The starting design is a 116-residue nanobody set against phage tail assembly chaperone G from Clostridium tagluense, possibly just one domain of that protein.

Target: MKITLDFITGKDTEGEDIVIQKTFIAKVKSRSVRDAMTLISEVNFDNLTPSDLDKVVSFVTDVYGNKFTVDELYDGLGADLFMSTLTESVEGIINGVSSRLDTFPKE

Starting design: QVQLQESGGGLVQPGGSLRLSCAASGDISGLVVMGWYRQSPGKQRELVATIASKSTTFHVYSVKGRFTISRENAKNAWYLQMNSLKPEDTGVYYCHALFLDVSQSWGQGTQVTVSS

Computed backbone of the complex, before any changes:
């Protein structure tokens, strides 16, 4: 599972932000799955509150091993892609559990 | 323990439609995600669609918009509406339940065959 974030590294000679992109890879752990289940059971994604949004962002940051901060996640995604990226990350963890061969019923 | 029972499979022509149903019985406490998976001959089981128990728009995952998952919480049931069926959709379709303790339940599977 991976995420690409924009980072501002300075300004050019015209005062515009210089942006680089960094891609992070996460390996989903059993704890990540348990935390995702808890998140989905507590949060109504149809009608998010600001505190629920913070929970989702903190969860995603932790899944990536805190290789970026919560602020870097908020700042590294455009507003138009922010919610879809967060929900896709949570969905990817949940859907990965059921698609693994080791969870498939043998009978 | 939870038991899942699929229905609605069968033989259908290309371009046709089917509606699969899944009924859950037993203790559904802690049910978080409901879904449909399929397995074609010689292939691994793949995700078709999921829906969260608490959100109507979260974990909706469908094959190219041709399939729609829905739920009826009063009946402890969820459905897969399959439209514009293609021969590639042929396979065994399993309903699936994922619980808060990360335990899973699977149906026995229902055959869907798309051929002329």
């Amino acid at each position: 599972m991976k995420i690409t974030l924009d980072f501002i590294t300075g300004k050019d000679t015209e005062g515009e932000d210089i942006v680089i992109q960094k891609t992070f890879i996460a390996k989903v752990k059993s704890r990540s799955v348990r935390d995702a289940m808890t998140l989905i059971s507590e949060v109504n994604f149809d009608n998010l509150t600001p505190s629920d949004l913070d929970k989702v962002v903190s969860f995603v940051t932790d899944v990536y091993g805190n290789k970026f901060t919560v602020d870097e996640l908020y700042d590294g995604l455009g507003a138009d892609l922010f919610m879809s990226t967060l929900t896709e990350s949570v969905e990817g963890i949940i859907n990965g559990v059921s698609s693994r061969l080791d969870t498939f019923p043998k009978e | 323990q939870v038991q899942l029972q699929e229905s609605g499979g069968g033989l259908v022509q290309p371009g046709g439609s089917l509606r699969l149903s899944c009924a859950a019985s037993g203790d559904i406490s802690g049910l978080v995600v409901m879904g449909w998976y399929r397995q074609s001959p010689g292939k691994q089981r793949e995700l078709v669609a999921t829906i969260a128990s608490k959100s109507t728009t979260f974990h909706v995952y469908s094959v190219k918009g041709r399939f729609t998952i829905s739920r009826e919480n009063a009946k402890n049931a969820w459905y897969l509406q399959m439209n514009s069926l293609k021969p590639e959709d042929t396979g065994v379709y399993y309903c699936h339940a994922l619980f808060l303790d990360v335990s899973q339940s699977w149906g026995q599977g229902t055959q869907v065959t798309v051929s002329s």

All structures and binding effects here are predictions drawn from modelled interfaces, not measurements. Numbering is sequential along each chain and follows no antibody scheme.

The binder's CDR2 lies along a target loop, with S55 hydrogen bonding to the backbone of target F45, and T56 and T57 to target D46. Binder F58 nestles among target I40, F45, V90 and E91. Binder V32, L98 and L100 gather around helical target M37, while framework residues reach target N95, S98, L101 and F104. This design is the first incumbent, the running best on which each new design is built and against which it is compared.

Binding to the target under S55G and L100R is predicted to be severely impaired. Glycine removes the hydroxyl that bonds to the target's F45 backbone, and arginine puts a charge where CDR3 leucine lay against target M37. No reliable pose emerges, and either change could be responsible.

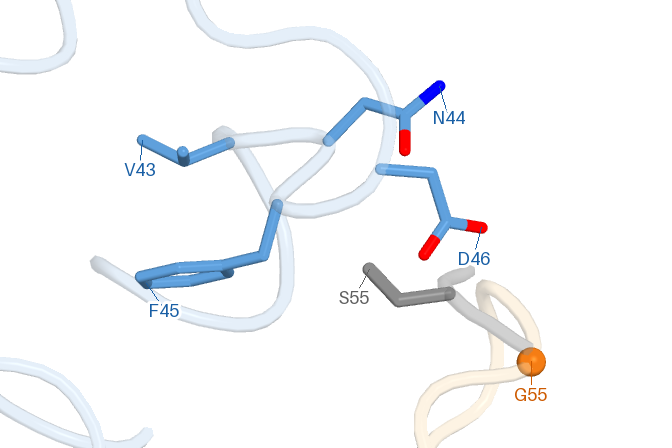
S55G on the earlier pose near target V43, N44, F45 and D46, with the old side chain gray, the new one orange and target residues blue. In every panel, a dashed line is a polar contact in that particular model; the description keeps to bonds found in a majority of the models.

K54Y with S55E: a much worse binder, by prediction. Binder K54 only skims the target stretch from I40 to N44, and tyrosine adds a bulky ring there. Glutamate cannot donate the hydrogen bond that S55 made, and it brings acid toward target E42 and D46. The model finds no convincing placement, so these explanations remain inferences.

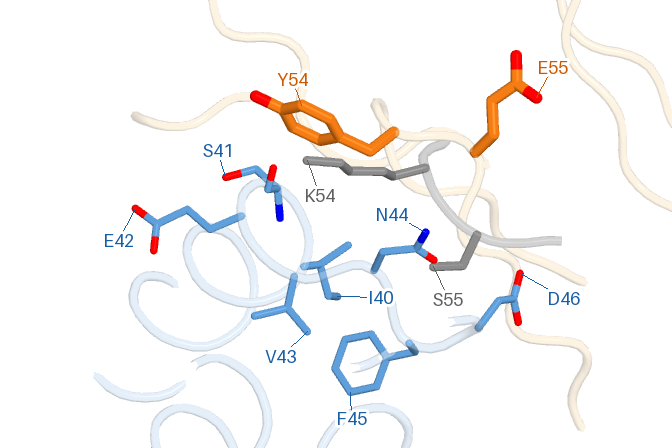
K54Y and S55E beside the target stretch from I40 to D46.

The binder is altered by V32L and V102I. Its predicted grip is thereby loosened. In the incumbent, CDR1 V32 rests on target M37 and I40, and CDR3 V102 on the target's V33. Both mutations stay hydrophobic and add just one carbon, yet the pose becomes uncertain. The old contacts do not explain why.

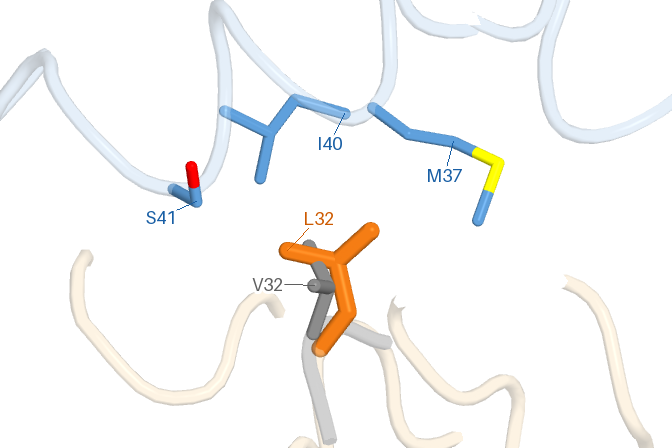
V32L with target M37, I40 and S41.

Owing to S55G and Q104E, the modelled complex weakens sharply and has no dependable pose. The serine's bond to the target's F45 backbone is again removed. Binder Q104, in CDR3, only grazes target V97, S98 and T103, and glutamate keeps its shape while adding negative charge.

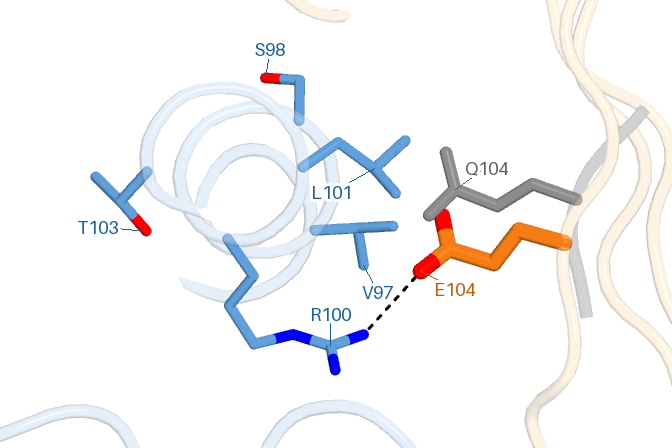
Q104E with target V97, S98, R100, L101 and T103.

Binding under V33E and F58L is predicted to be impaired. Binder V33, in CDR1, sits at the edge of target I94, an unpromising neighbor for a carboxylate. Leucine at 58 offers less surface than the ring it replaces among target I40, F45, V90 and E91. Both changes plausibly hurt, but no trustworthy pose is available to inspect.

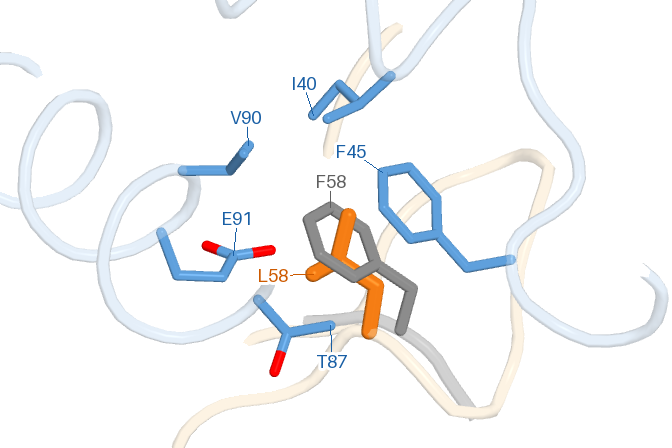
F58L among target I40, F45, T87, V90 and E91.

S55G with Q104S: a far worse binder in the model, with no settled pose. Serine shortens the lightly engaged glutamine near target V97, S98 and T103. Every design so far that replaces binder S55 fares very poorly, suggesting that its bond to target F45 matters in this arrangement, although it is never changed alone.

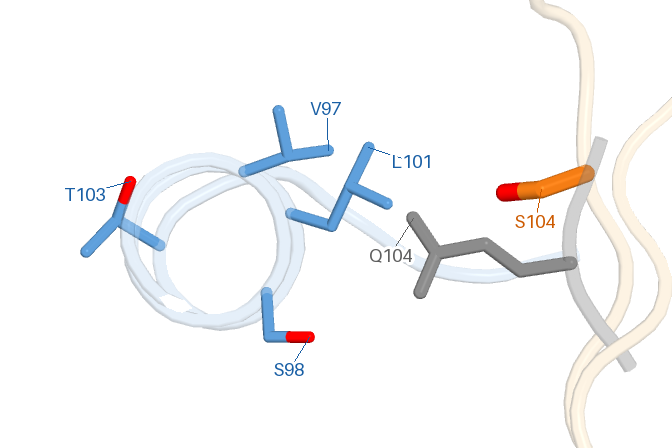
Q104S with target V97, S98, L101 and T103.

The binder is altered by T56G and L98I. Its predicted grip is thereby tightened. Glycine gives up the threonine's hydrogen bonds to target D46, while isoleucine keeps the CDR3 contact with target M37. Binder V32 now also reaches target S41, and binder V33 settles on target M37 and I40. Closer CDR1 packing may outweigh the lost bonds. Both mutations carry forward in the new incumbent.

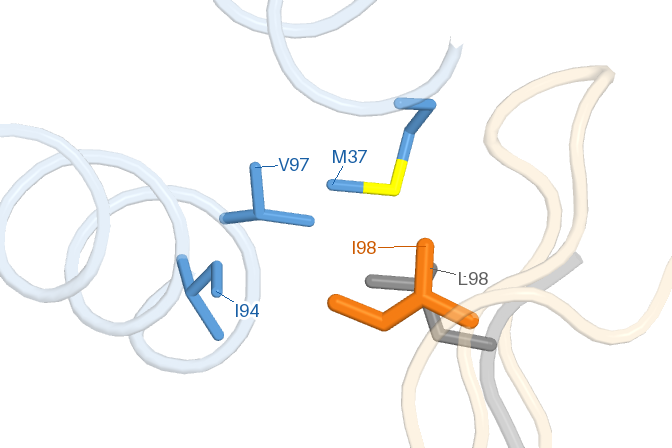
L98I with target M37, I94 and V97.

Owing to T57K and H59T, the complex is predicted to weaken. Lysine at 57 retains the backbone hydrogen bond to target D46 but forms no salt bridge with it. Binder H59 by now only brushes target E91, and threonine makes no lasting contact. Binder H96 gains a contact with target S98, and these small differences do not clearly account for the decline.

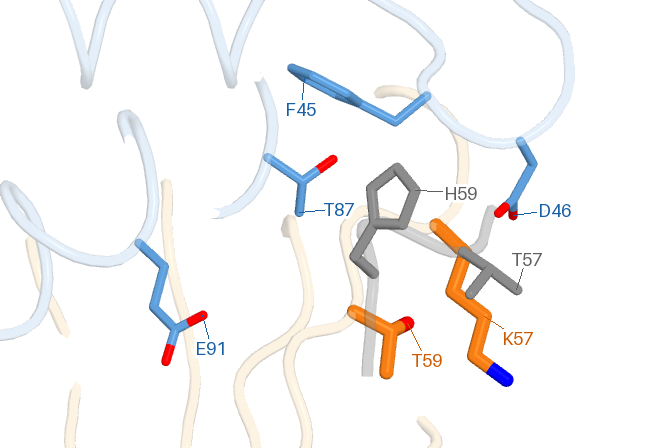
T57K and H59T with target F45, D46, T87 and E91.

Binding under V33Y and T50H is expected to be heavily impaired. Binder V33 now fits against target M37, I40 and I94, with CDR2 T50 at the fringe of that same I94. Two rings in place of two small branched side chains may overcrowd the patch, and the model cannot place the binder with confidence.

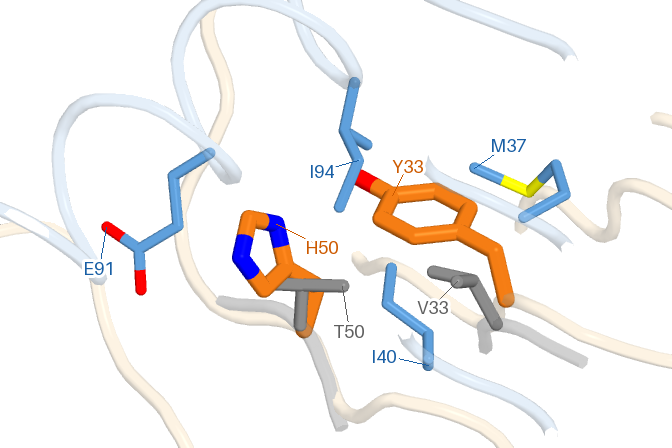
V33Y and T50H on the earlier pose, with target M37, I40, E91 and I94.

V32K with S55G: essentially no change in predicted binding. Lysine touches target S41 but abandons the valine's contacts with M37 and I40. The pose shifts, moving binder V33 from its hydrophobic patch to target S41, while framework L47 gains target I94 and a backbone hydrogen bond to target N95. Binder S55 has only a marginal contact in this incumbent, which may be why glycine is now tolerated. The incumbent stays.

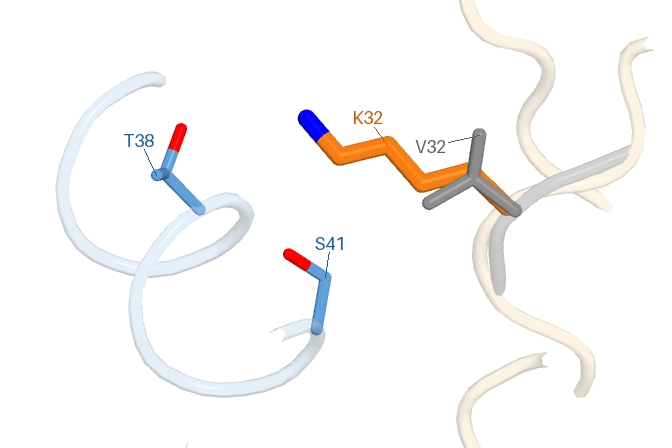
V32K with target T38 and S41, the old binder overlaid on the new pose.

The binder is altered by V33I and A52S. Its modelled grip is thereby greatly tightened. CDR2 alanine hardly reached target I40, whereas serine lies against target S41 and hydrogen bonds to its backbone. Isoleucine at 33 keeps only target I40 of the valine's partners. The binder repositions, so that its V32 loses its contacts, its L47 and T50 meet target I94, and its K54 forms a salt bridge with target E42. The gain probably reflects this whole rearrangement, and the pair joins the incumbent.

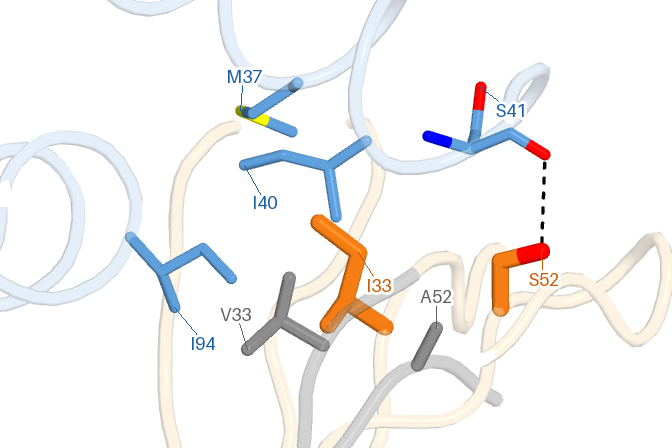
V33I and A52S with target M37, I40, S41 and I94.

Owing to S52L and L100W, the predicted complex weakens drastically and lacks a credible pose. Leucine erases the new hydrogen bond to target S41 and needs more room than serine. Tryptophan adds a large ring where binder L100 now merely skirts target R34 and M37. Crowding at either site is plausible.

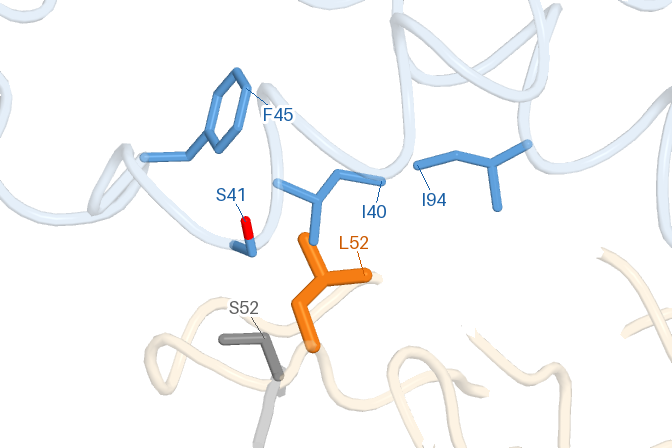
S52L with target I40, S41, F45 and I94.

Binding under L100A and V102G is computed to be impaired. Binder V102 now leans on target L101 and F104, and glycine forfeits both. Alanine at 100 gives up only a faint contact. The pose moves, and binder L47, T50 and K54 lose their packing with target E91, I94 and E42, respectively, although L47 gains a backbone bond to target N95.

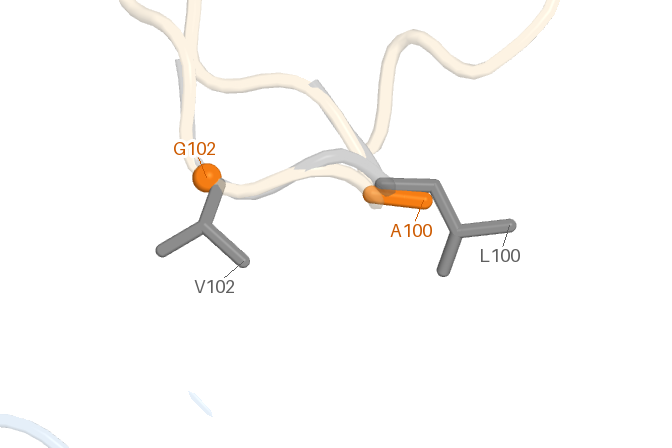
V102G and L100A, the old binder overlaid on the new pose, with no target residue near enough to draw.

L100S with V102R: a better binder, as modelled. Serine at 100 has no persistent target contact. Arginine preserves the packing on target L101 and F104, presumably through its long aliphatic stem, despite bringing its charge close to target R34. Since both this design and the previous one shrink position 100, the contrast suggests that contact from position 102 matters more. This becomes the incumbent.

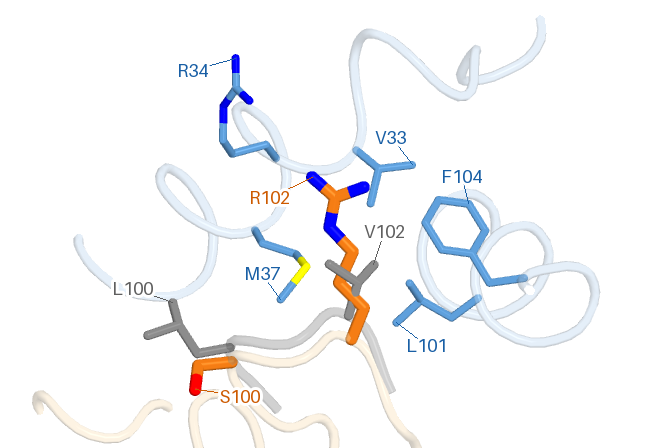
V102R and L100S with target V33, R34, M37, L101 and F104.

The binder is altered by G56P and F58Y. Its predicted grip is thereby badly loosened, and no clear pose remains. Binder F58 is by now surrounded by target F45, T87, V90, E91 and I94, a largely hydrophobic site that may not accommodate a hydroxyl. Proline restricts the CDR2 backbone where glycine passes close to target V43 and N44. Either could disturb the fit.

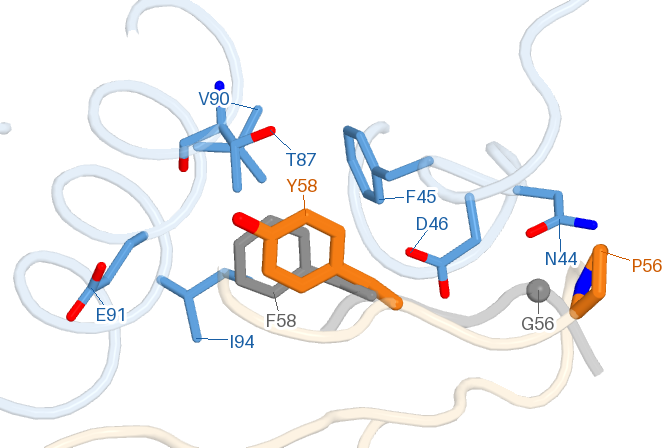
F58Y and G56P on the earlier pose, with target N44, F45, D46, T87, V90, E91 and I94.

Owing to R102G and Q104S, the modelled complex weakens greatly. Glycine again leaves target L101 and F104 without a partner at binder position 102. Binder Q104 now hydrogen bonds to target S98 and D102 and rests on L101, and serine trades all this for target T103. As the pose shifts, framework R45 picks up target F104 and P105, but binder I33 leaves target I40 and binder T50 leaves target I94. These CDR3 side chains may help hold the whole binder in register.

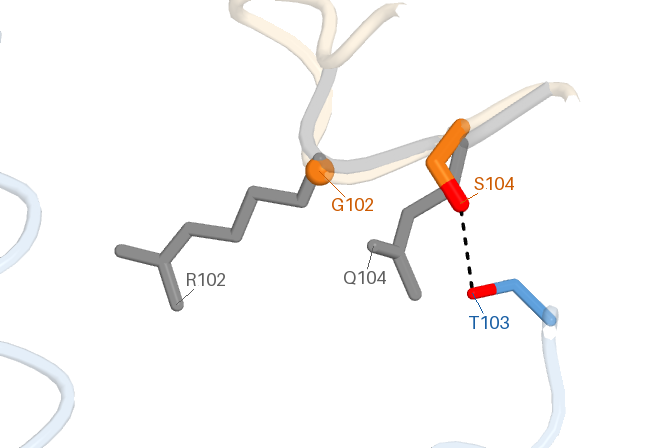
Q104S and R102G with target T103, the old binder overlaid on the new pose.

Binding under G56Y and I98E is predicted to be impaired. Tyrosine gains packing on target E42, V43 and N44, but glutamate scarcely reaches target M37 and lets go of L101, both nonpolar partners of the isoleucine. The binder slides, bringing its I33 onto target M37 and S41 while breaking the salt bridge from its K54 to target E42. The added contacts apparently fail to make up for the losses.

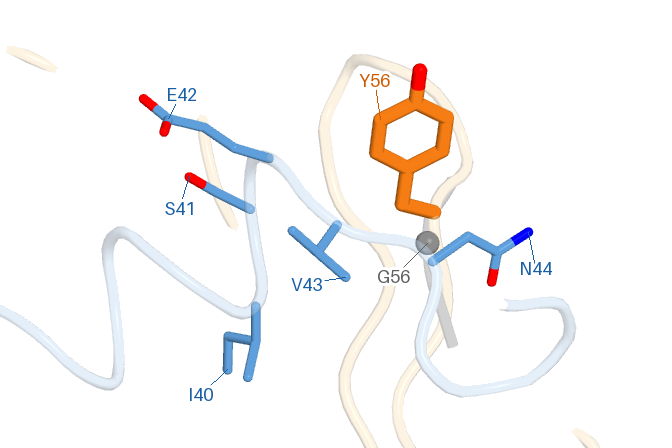
G56Y with target I40, S41, E42, V43 and N44.

The best design overall is the incumbent established by L100S and V102R, which also carries V33I, A52S, T56G and L98I. It is predicted to bind far better than the start, and its interface is modelled with confidence.

Final design: QVQLQESGGGLVQPGGSLRLSCAASGDISGLVIMGWYRQSPGKQRELVATISSKSGTFHVYSVKGRFTISRENAKNAWYLQMNSLKPEDTGVYYCHAIFSDRSQSWGQGTQVTVSS

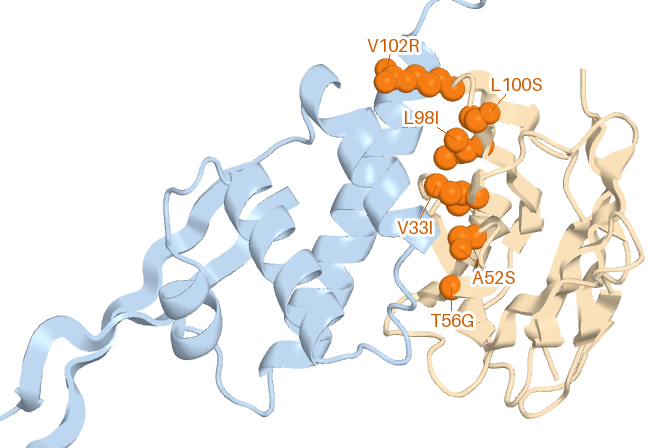
The whole final complex, with the target pale blue, the binder pale orange and side chains that differ from the start as orange spheres.

The predictions favor a binder that covers the target's hydrophobic helical surface and hydrogen bonds along its N44 to D46 loop, though paired mutations leave each position's role an inference. At the center, they favor phenylalanine at binder 58 against target F45, T87, V90, E91 and I94, with binder L47 and T50 also covering I94. Isoleucine suits binder 33 at target I40, and binder 98 at target M37 and L101.

In CDR2, the preferred arrangement has a small hydrogen bond donor at 52 for the target's S41 backbone, lysine at 54 for target E42 and glycine at 56. Binder T57 bonds to target N44, F45 and D46, and binder H59 to D46. In CDR3, position 102 needs enough side chain to reach target L101 and F104, and glutamine at 104 bonds to target S98 and D102. Position 100 can be small and polar.

The predictions argue against rings at binder 33 and 50, bulk at 52, acids at 33 and 98, proline or tyrosine at 56, replacing F58, and trimming 102 or 104. Serine at 55 appears worth keeping wherever the pose lets it bond to the target's F45 backbone.